# Substitutions in a nanobody designed against the endoribonuclease MazF

The target was the endoribonuclease MazF from Staphylococcaceae.

Target sequence: MVNQYDVIKVNLNPVKGNEKGKYRPCVVVSDTDFNNKVNIVWVLPVTSREKRYPTDVIIETMDNNIHGVVDCSQMRALDLGSHSYKLEDKLQQSCKTKVIERIKAILSI

Starting nanobody, numbered sequentially: EVQLVESGGGVVQPGGSLRLSCVASRIDRDDSAIAWYRQTPGNQRDWLATIISEGSKKYADSVKGRFTVSRDNAKNTVYLQMNSLRPEDTALYYCRDQWNDYWGQGTLVTVSS

Computed backbone of the complex, before any changes:
Amino acid sequence: MVNQYDVIKVNLNPVKGNEKGKYRPCVVVSDTDFNNKVNIVWVLPVTSREKRYPTDVIIETMDNNIHGVVDCSQMRALDLGSHSYKLEDKLQQSCKTKVIERIKAILSI
Amino acid sequence: EVQLVESGGGVVQPGGSLRLSCVASRIDRDDSAIAWYRQTPGNQRDWLATIISEGSKKYADSVKGRFTVSRDNAKNTVYLQMNSLRPEDTALYYCRDQWNDYWGQGTLVTVSS
């Protein structure tokens, strides 16, 4: 099971056409109790581009195993019961704060 | 599938320099972060430096100011320039494709008189 602010890699295969299927690092942002109850998680993808938009957060993880930018504008819902995933790292506390501030701004709460 | 091959390791005196290379069979322009790690016997691999596809770099405190990571996308190669080497830098050095969890086989660096 995954906790809020875990960083997981999720295999997005299969893909179609010119799509590239790979493990993509994602930040779990849905509540831990929610994740356990419904087996669906909300995640934000990590990208390997530089910070460019106000909604981007440079990722900071506890073990420094994930680098890049959290794209806070691209929330996805995943059924982890059906997906192959790997727990890779966890967000540092300061990064959790930045991510939640972006989500709140996008949702106007 | 990505294959990673490190090279450039060798024996060097303290204070010396080496440049390591990590040649990848391909590097995804949008989905690559290439990192360098090192390992001494009996220990876990230690993260040293990462470069993302757009060129931003991050370093472990232990090597900041001495090591520089860079990439040449035309050659699918990432470099680790190591300066002011110390005996404590003796290790097996690995590159890793952070997205896909591919590791190279390693290149040995020995810093000794």

All structures and binding effects described here were computed rather than measured.

## Ile52Trp, Glu54Ser, Arg96Thr and Gln98Gly

Combining Ile52Trp and Glu54Ser in CDR2 with Arg96Thr and Gln98Gly in CDR3 was predicted to impair binding severely. No reliable complex emerged. The candidate gave up salt bridges to target Arg52 and Glu88 and a glutamine that hydrogen-bonded to target Asn65 and His67, although no single loss could be blamed.

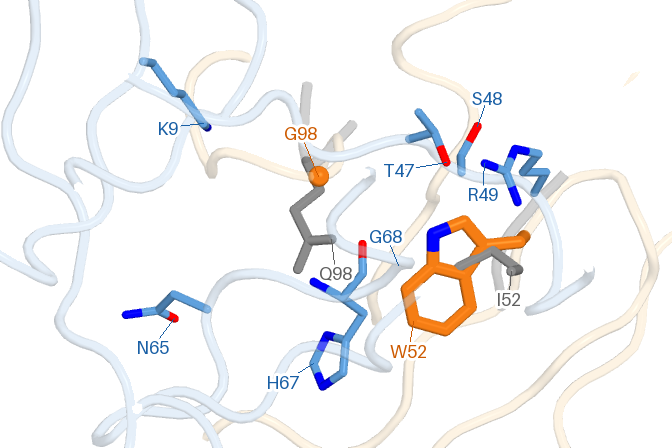
Gln98Gly and Ile52Trp, overlaid on the earlier pose near target Lys9, Ser48 and His67, with old side chains gray, new ones orange and target residues blue. Here and below, any dashes link polar atoms that lie close in one sampled model; some don't hold up in repeat predictions, and the text doesn't count them.

## Lys58Arg

With Lys58Arg in CDR2, computed binding went up. Both side chains rested against target His67, and the binder's Glu54 gained a main-chain hydrogen bond with target Ser48. The flat guanidinium group may have suited the histidine ring better. This candidate became the parent sequence.

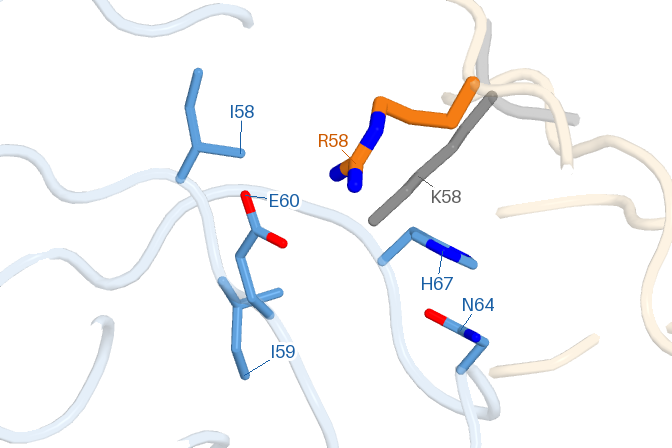
Lys58Arg near target Glu60, Asn64 and His67.

## Glu54Gly, Ser56Asn, Arg58Lys and Arg96Tyr

Predicted affinity fell sharply when Glu54Gly, Ser56Asn and Arg58Lys in CDR2 accompanied Arg96Tyr in CDR3. The candidate could not be placed with confidence. It reversed the previous substitution, altered a hydrogen-bond partner of target Glu50 and removed the charges paired with target Arg52 and Glu88.

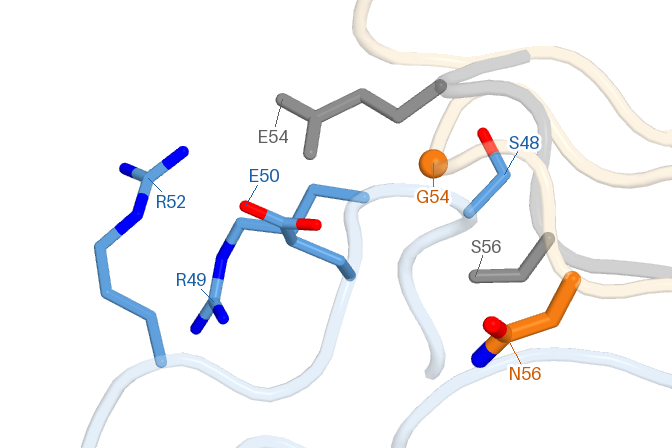
Glu54Gly and Ser56Asn beside target Arg49, Glu50 and Arg52.

## Trp99Asp

Trp99Asp in CDR3 was predicted to improve binding. Tryptophan had lain across target Arg24, Pro25 and Val46 to Ser48, whereas aspartate kept the Pro25 contact and hydrogen-bonded to Ser48. In CDR1, the backbone bond to target Ser48 passed from Ser32 to Ala33, and Asp31 lost its salt bridges to target Lys22 and Arg24. A small acidic residue may have fitted this polar, partly basic surface better, and it was carried forward.

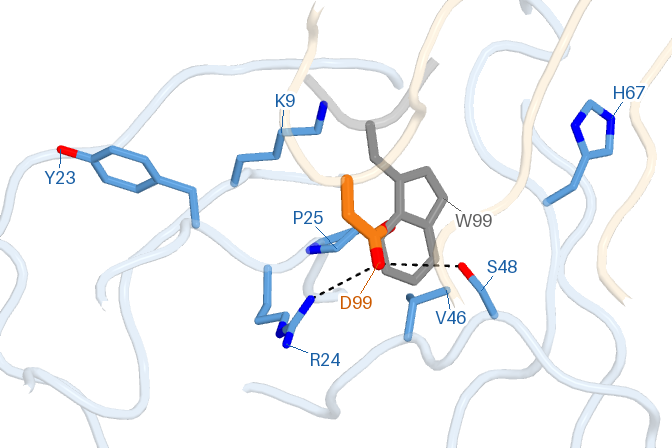
Trp99Asp among target Arg24, Pro25, Val46 and Ser48.

## Asp28Asn, Asp30Ile, Gly55Tyr and Asp99Asn

Computed binding went down with Asp28Asn and Asp30Ile in CDR1, Gly55Tyr in CDR2 and Asp99Asn in CDR3. The first three positions made little or no contact before or after. Asn99 lacked the hydrogen bond to target Ser48, and the binder's Asp101 lost its salt bridge to target Lys9. Removing three negative charges may have contributed.

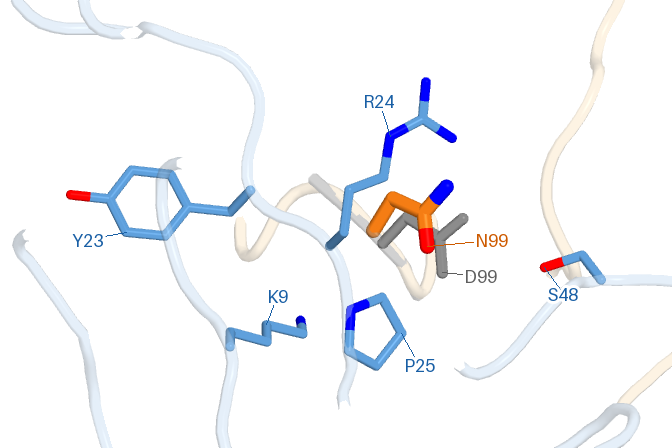
Asp99Asn near target Lys9, Pro25 and Ser48.

## Ile52Leu, Glu54Asp, Ser56Gly and Asn100Asp

Predicted affinity rose substantially when Ile52Leu, Glu54Asp and Ser56Gly in CDR2 were combined with Asn100Asp in CDR3. Leu52 retained contacts with target Ser48, Arg49 and His67 and added Glu50 and Gly68. Glu54 had by then no persistent partner, but Asp54 lay against target Arg49 and Glu50, hydrogen-bonding to the latter's backbone, while Gly56 only grazed Glu50.

The backbone of Asp100 bonded to target Lys9, and the binder's Ser53 gained bonds to the main chain of target Ser48 as Asp99 lost its bond to that serine. A closer CDR2 fit was a plausible explanation, though credit could not be apportioned. All four substitutions entered the parent sequence.

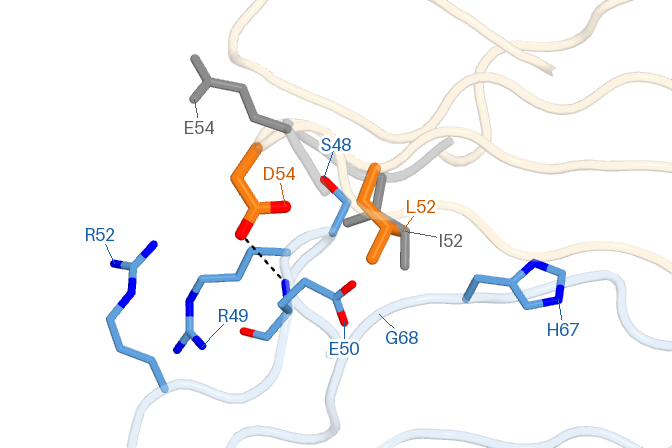
Ile52Leu and Glu54Asp beside target Ser48, Arg49, Glu50 and His67.

## Ser53Trp, Gly56Asn, Gln98Tyr and Asp101Gln

Ser53Trp and Gly56Asn in CDR2, with Gln98Tyr and Asp101Gln in CDR3, were predicted to be highly damaging and left the binding mode unresolved. Aromatic rings replaced residues that had bonded to target Ser48 and His67, possibly crowding them. Glutamine also lacked the charge with which Asp101 had engaged target Lys9 and Lys86.

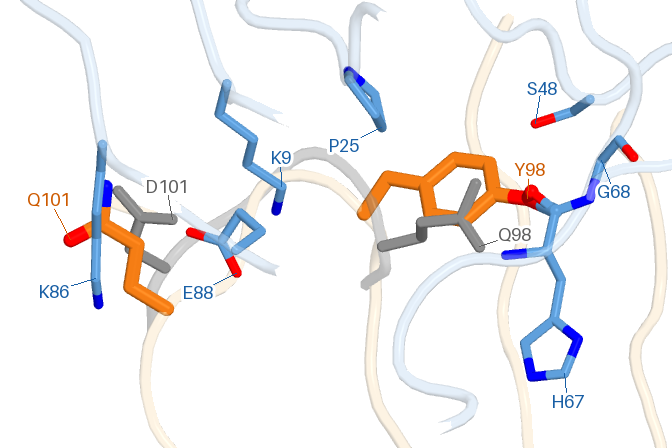
Gln98Tyr and Asp101Gln near target Lys9, His67 and Lys86.

## Asp31Glu

Asp31Glu in CDR1 was predicted to be tolerated, with essentially no change in binding. Aspartate had only brushed target Ser48. The longer glutamate formed a salt bridge with target Lys22, but the binder's Asp30 lost its own, apparently an even exchange. The parent sequence was retained.

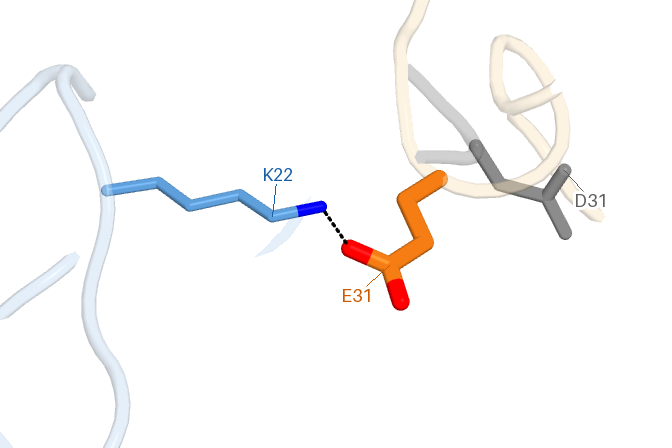
Asp31Glu with target Lys22.

## Gln98Arg

On its own, Gln98Arg in CDR3 was predicted to impair binding greatly, and no dependable pose was found. Glutamine had nestled against target Ile66 and His67, bonding to the His67 backbone and, through its own main chain, to target Lys9. Arginine was probably too long for this site, or poorly suited to the nearby positive charge.

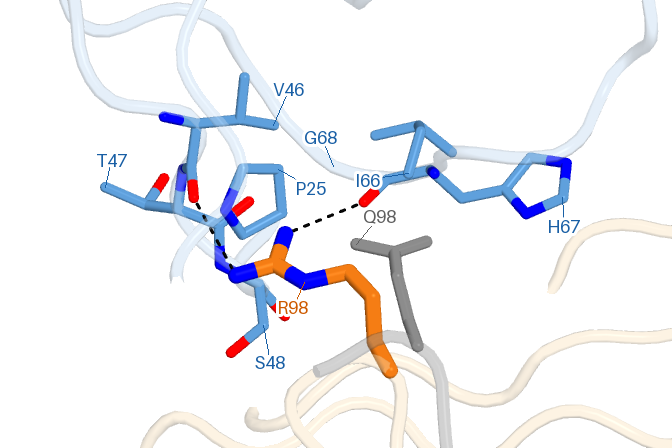
Gln98Arg among target Pro25, Val46, Ile66 and His67.

## Ser32Leu, Leu52Ile, Asp54His and Asp101Tyr

Computed binding went down steeply with Ser32Leu in CDR1, Leu52Ile and Asp54His in CDR2, and Asp101Tyr in CDR3. Without a trustworthy complex, only the former contacts offered clues. The candidate altered two residues lying against target Arg49 and Glu50 and removed the carboxylate shared by target Lys9 and Lys86.

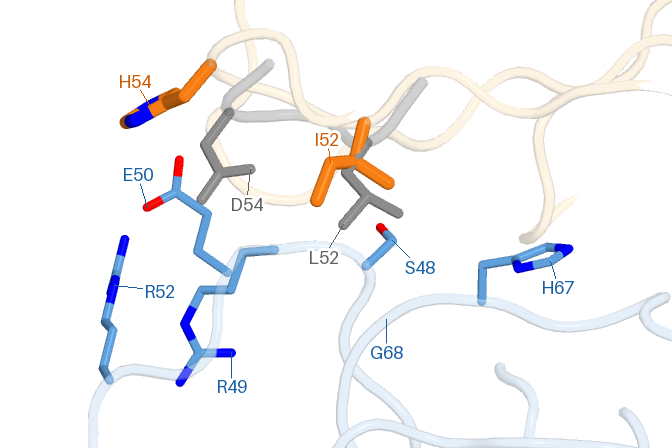
Leu52Ile and Asp54His near target Arg49, Glu50 and His67.

## Ala33Gln

Ala33Gln in CDR1 caused a large fall in predicted affinity. Alanine's backbone had bonded to target Ser48, whereas glutamine instead touched target His67 and bonded to its main chain. Despite new hydrogen bonds elsewhere, the binder's Leu52 lost contact with target Ser48, and its Asp30 with target Lys22. The added bulk probably displaced the loops.

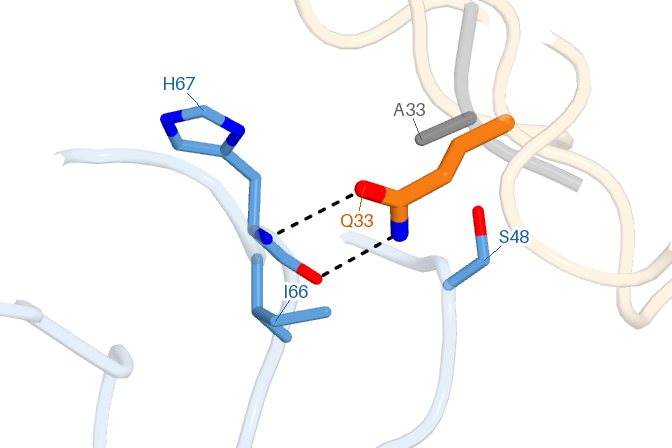
Ala33Gln near target Ser48, Ile66 and His67.

## Asp54Ser

Asp54Ser in CDR2 was predicted to be very damaging. Serine only skimmed target Arg49 and Glu50 and lacked aspartate's bond to the Glu50 backbone. Salt bridges from the binder's Asp30 and Asp101 to target Lys22 and Lys9, respectively, also disappeared, suggesting that the carboxylate had helped to position the whole nanobody.

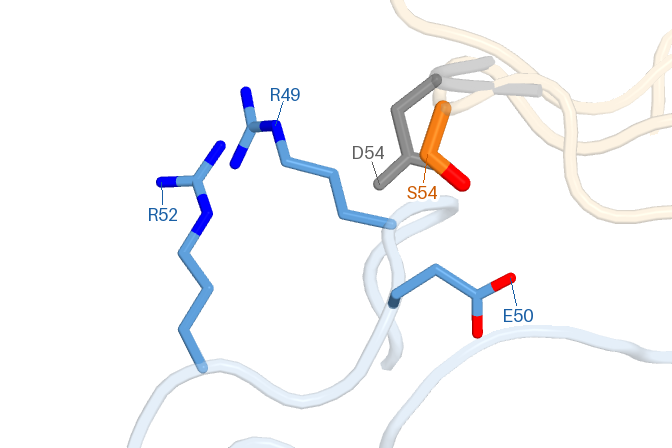
Asp54Ser beside target Arg49, Glu50 and Arg52.

## Ala33Leu

Predicted affinity fell markedly with Ala33Leu in CDR1. Leucine pressed against target Ser48 and His67 but forfeited the backbone bond to Ser48. The binder's framework Tyr37 switched from target Asn65 to Asn64 and His67, and its Asp30 lost target Lys22. Since polar glutamine had behaved similarly, size seemed the likely cause.

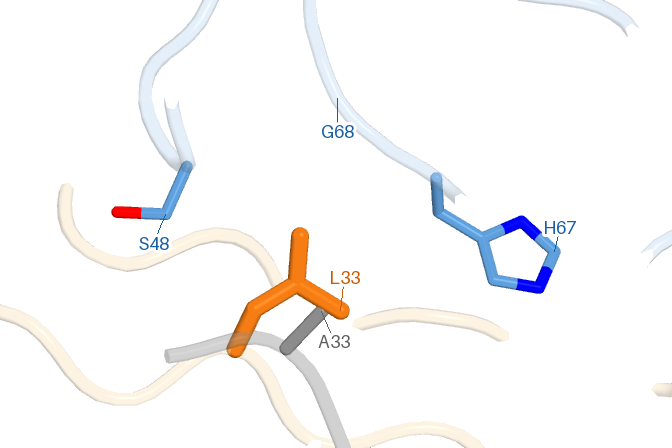
Ala33Leu near target Ser48, His67 and Gly68.

## Asp30Ser, Asp31Glu, Ser32Asn and Lys57Thr

Asp30Ser, Asp31Glu and Ser32Asn in CDR1, with Lys57Thr in CDR2, were predicted to impair binding. Ser30 lost the salt bridge to target Lys22, and this time Glu31 did not replace it. The other substituted positions remained marginal contacts, but hydrogen bonds to target Ser48, Lys9 and Tyr23 were lost elsewhere.

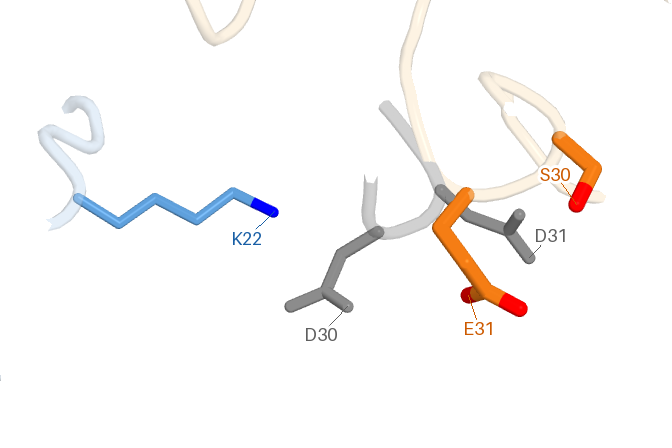
Asp31Glu and Asp30Ser with target Lys22.

## Asp30Ser, Ser32Asn, Ile34Met and Gln98Ile

Computed binding went down drastically when Asp30Ser, Ser32Asn and Ile34Met in CDR1 joined Gln98Ile in CDR3. No credible pose remained. The acidic partner of target Lys22 was removed, as was the amide beside target His67. The latter was consistent with the effect of Gln98Arg, although it was not isolated here.

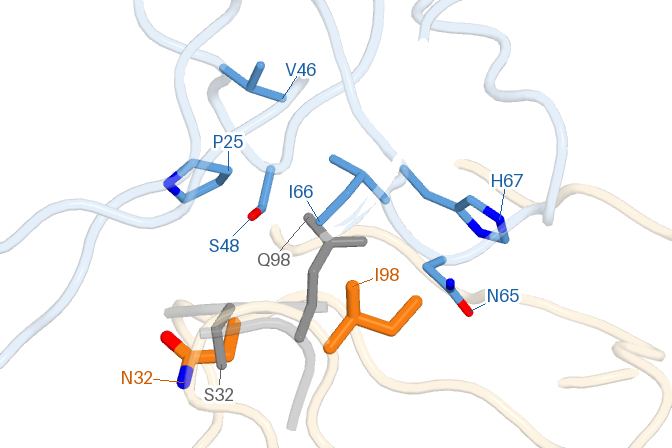
Gln98Ile and Ser32Asn near target Ser48, Ile66 and His67.

## Ser32Ala

Ser32Ala in CDR1 was predicted to be damaging. Both residues made only slight contact with target Ser48, so direct interactions did not explain the result. The binder's Ala33 lost its bond to target Ser48 and its Asp30 parted from target Lys22, suggesting that the hydroxyl had supported the loop's shape.

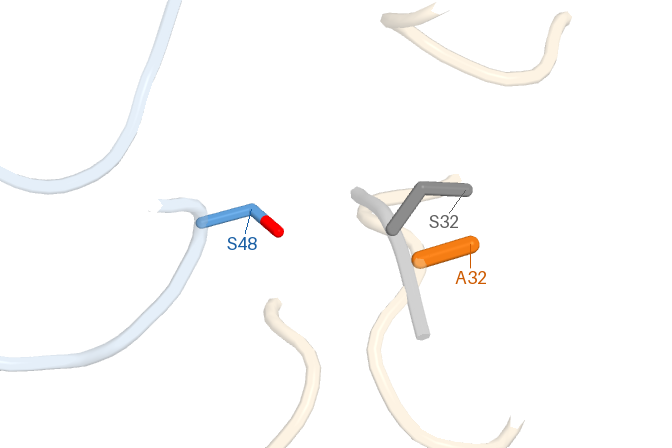
Ser32Ala beside target Ser48.

## The resulting design and the preferences of MazF

The best design carried Ile52Leu, Glu54Asp, Ser56Gly, Lys58Arg, Trp99Asp and Asn100Asp. It had a confidently modelled interface and was predicted to bind far better than the starting nanobody.

Final sequence: EVQLVESGGGVVQPGGSLRLSCVASRIDRDDSAIAWYRQTPGNQRDWLATILSDGGKRYADSVKGRFTVSRDNAKNTVYLQMNSLRPEDTALYYCRDQDDDYWGQGTLVTVSS

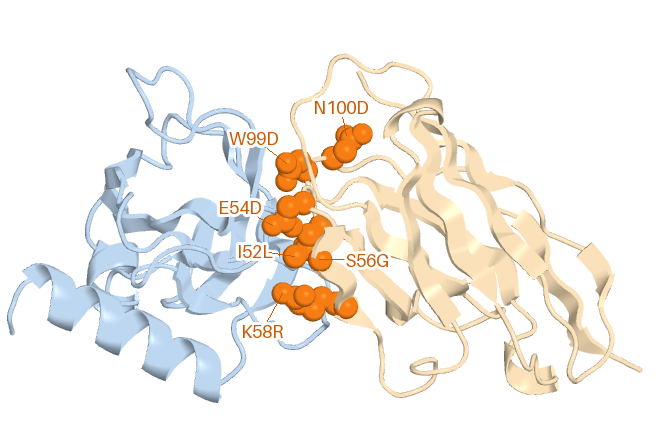
The final complex, with the target pale blue, the binder pale orange and side chains differing from the start as orange spheres.

The predictions favored a close fit to the target loops bearing Ser48 to Glu50 and Asn64 to Gly68. On the binder, this meant a small Ala33, aliphatic Leu52 spanning both loops, Ser53 against target Ser48, Asp54 bonding to the target Glu50 backbone, and neutral, polar Gln98 beside target His67. The binder's Tyr37, Trp47 and Thr50, never varied, also engaged the second loop.

Complementary charges completed the modelled interface. The binder's Asp30 paired with target Lys22, Arg58 with target Glu50, Arg96 with target Glu88, and Asp101 with target Lys9 and Lys86. At binder position 99, aspartate was preferred to tryptophan.

Single substitutions argued against enlarging Ala33, replacing Asp54 with serine, introducing arginine at position 98 or removing the Ser32 hydroxyl. Overall, the predictions favored compact side chains that preserved backbone hydrogen bonds over bulkier ones that merely added contact.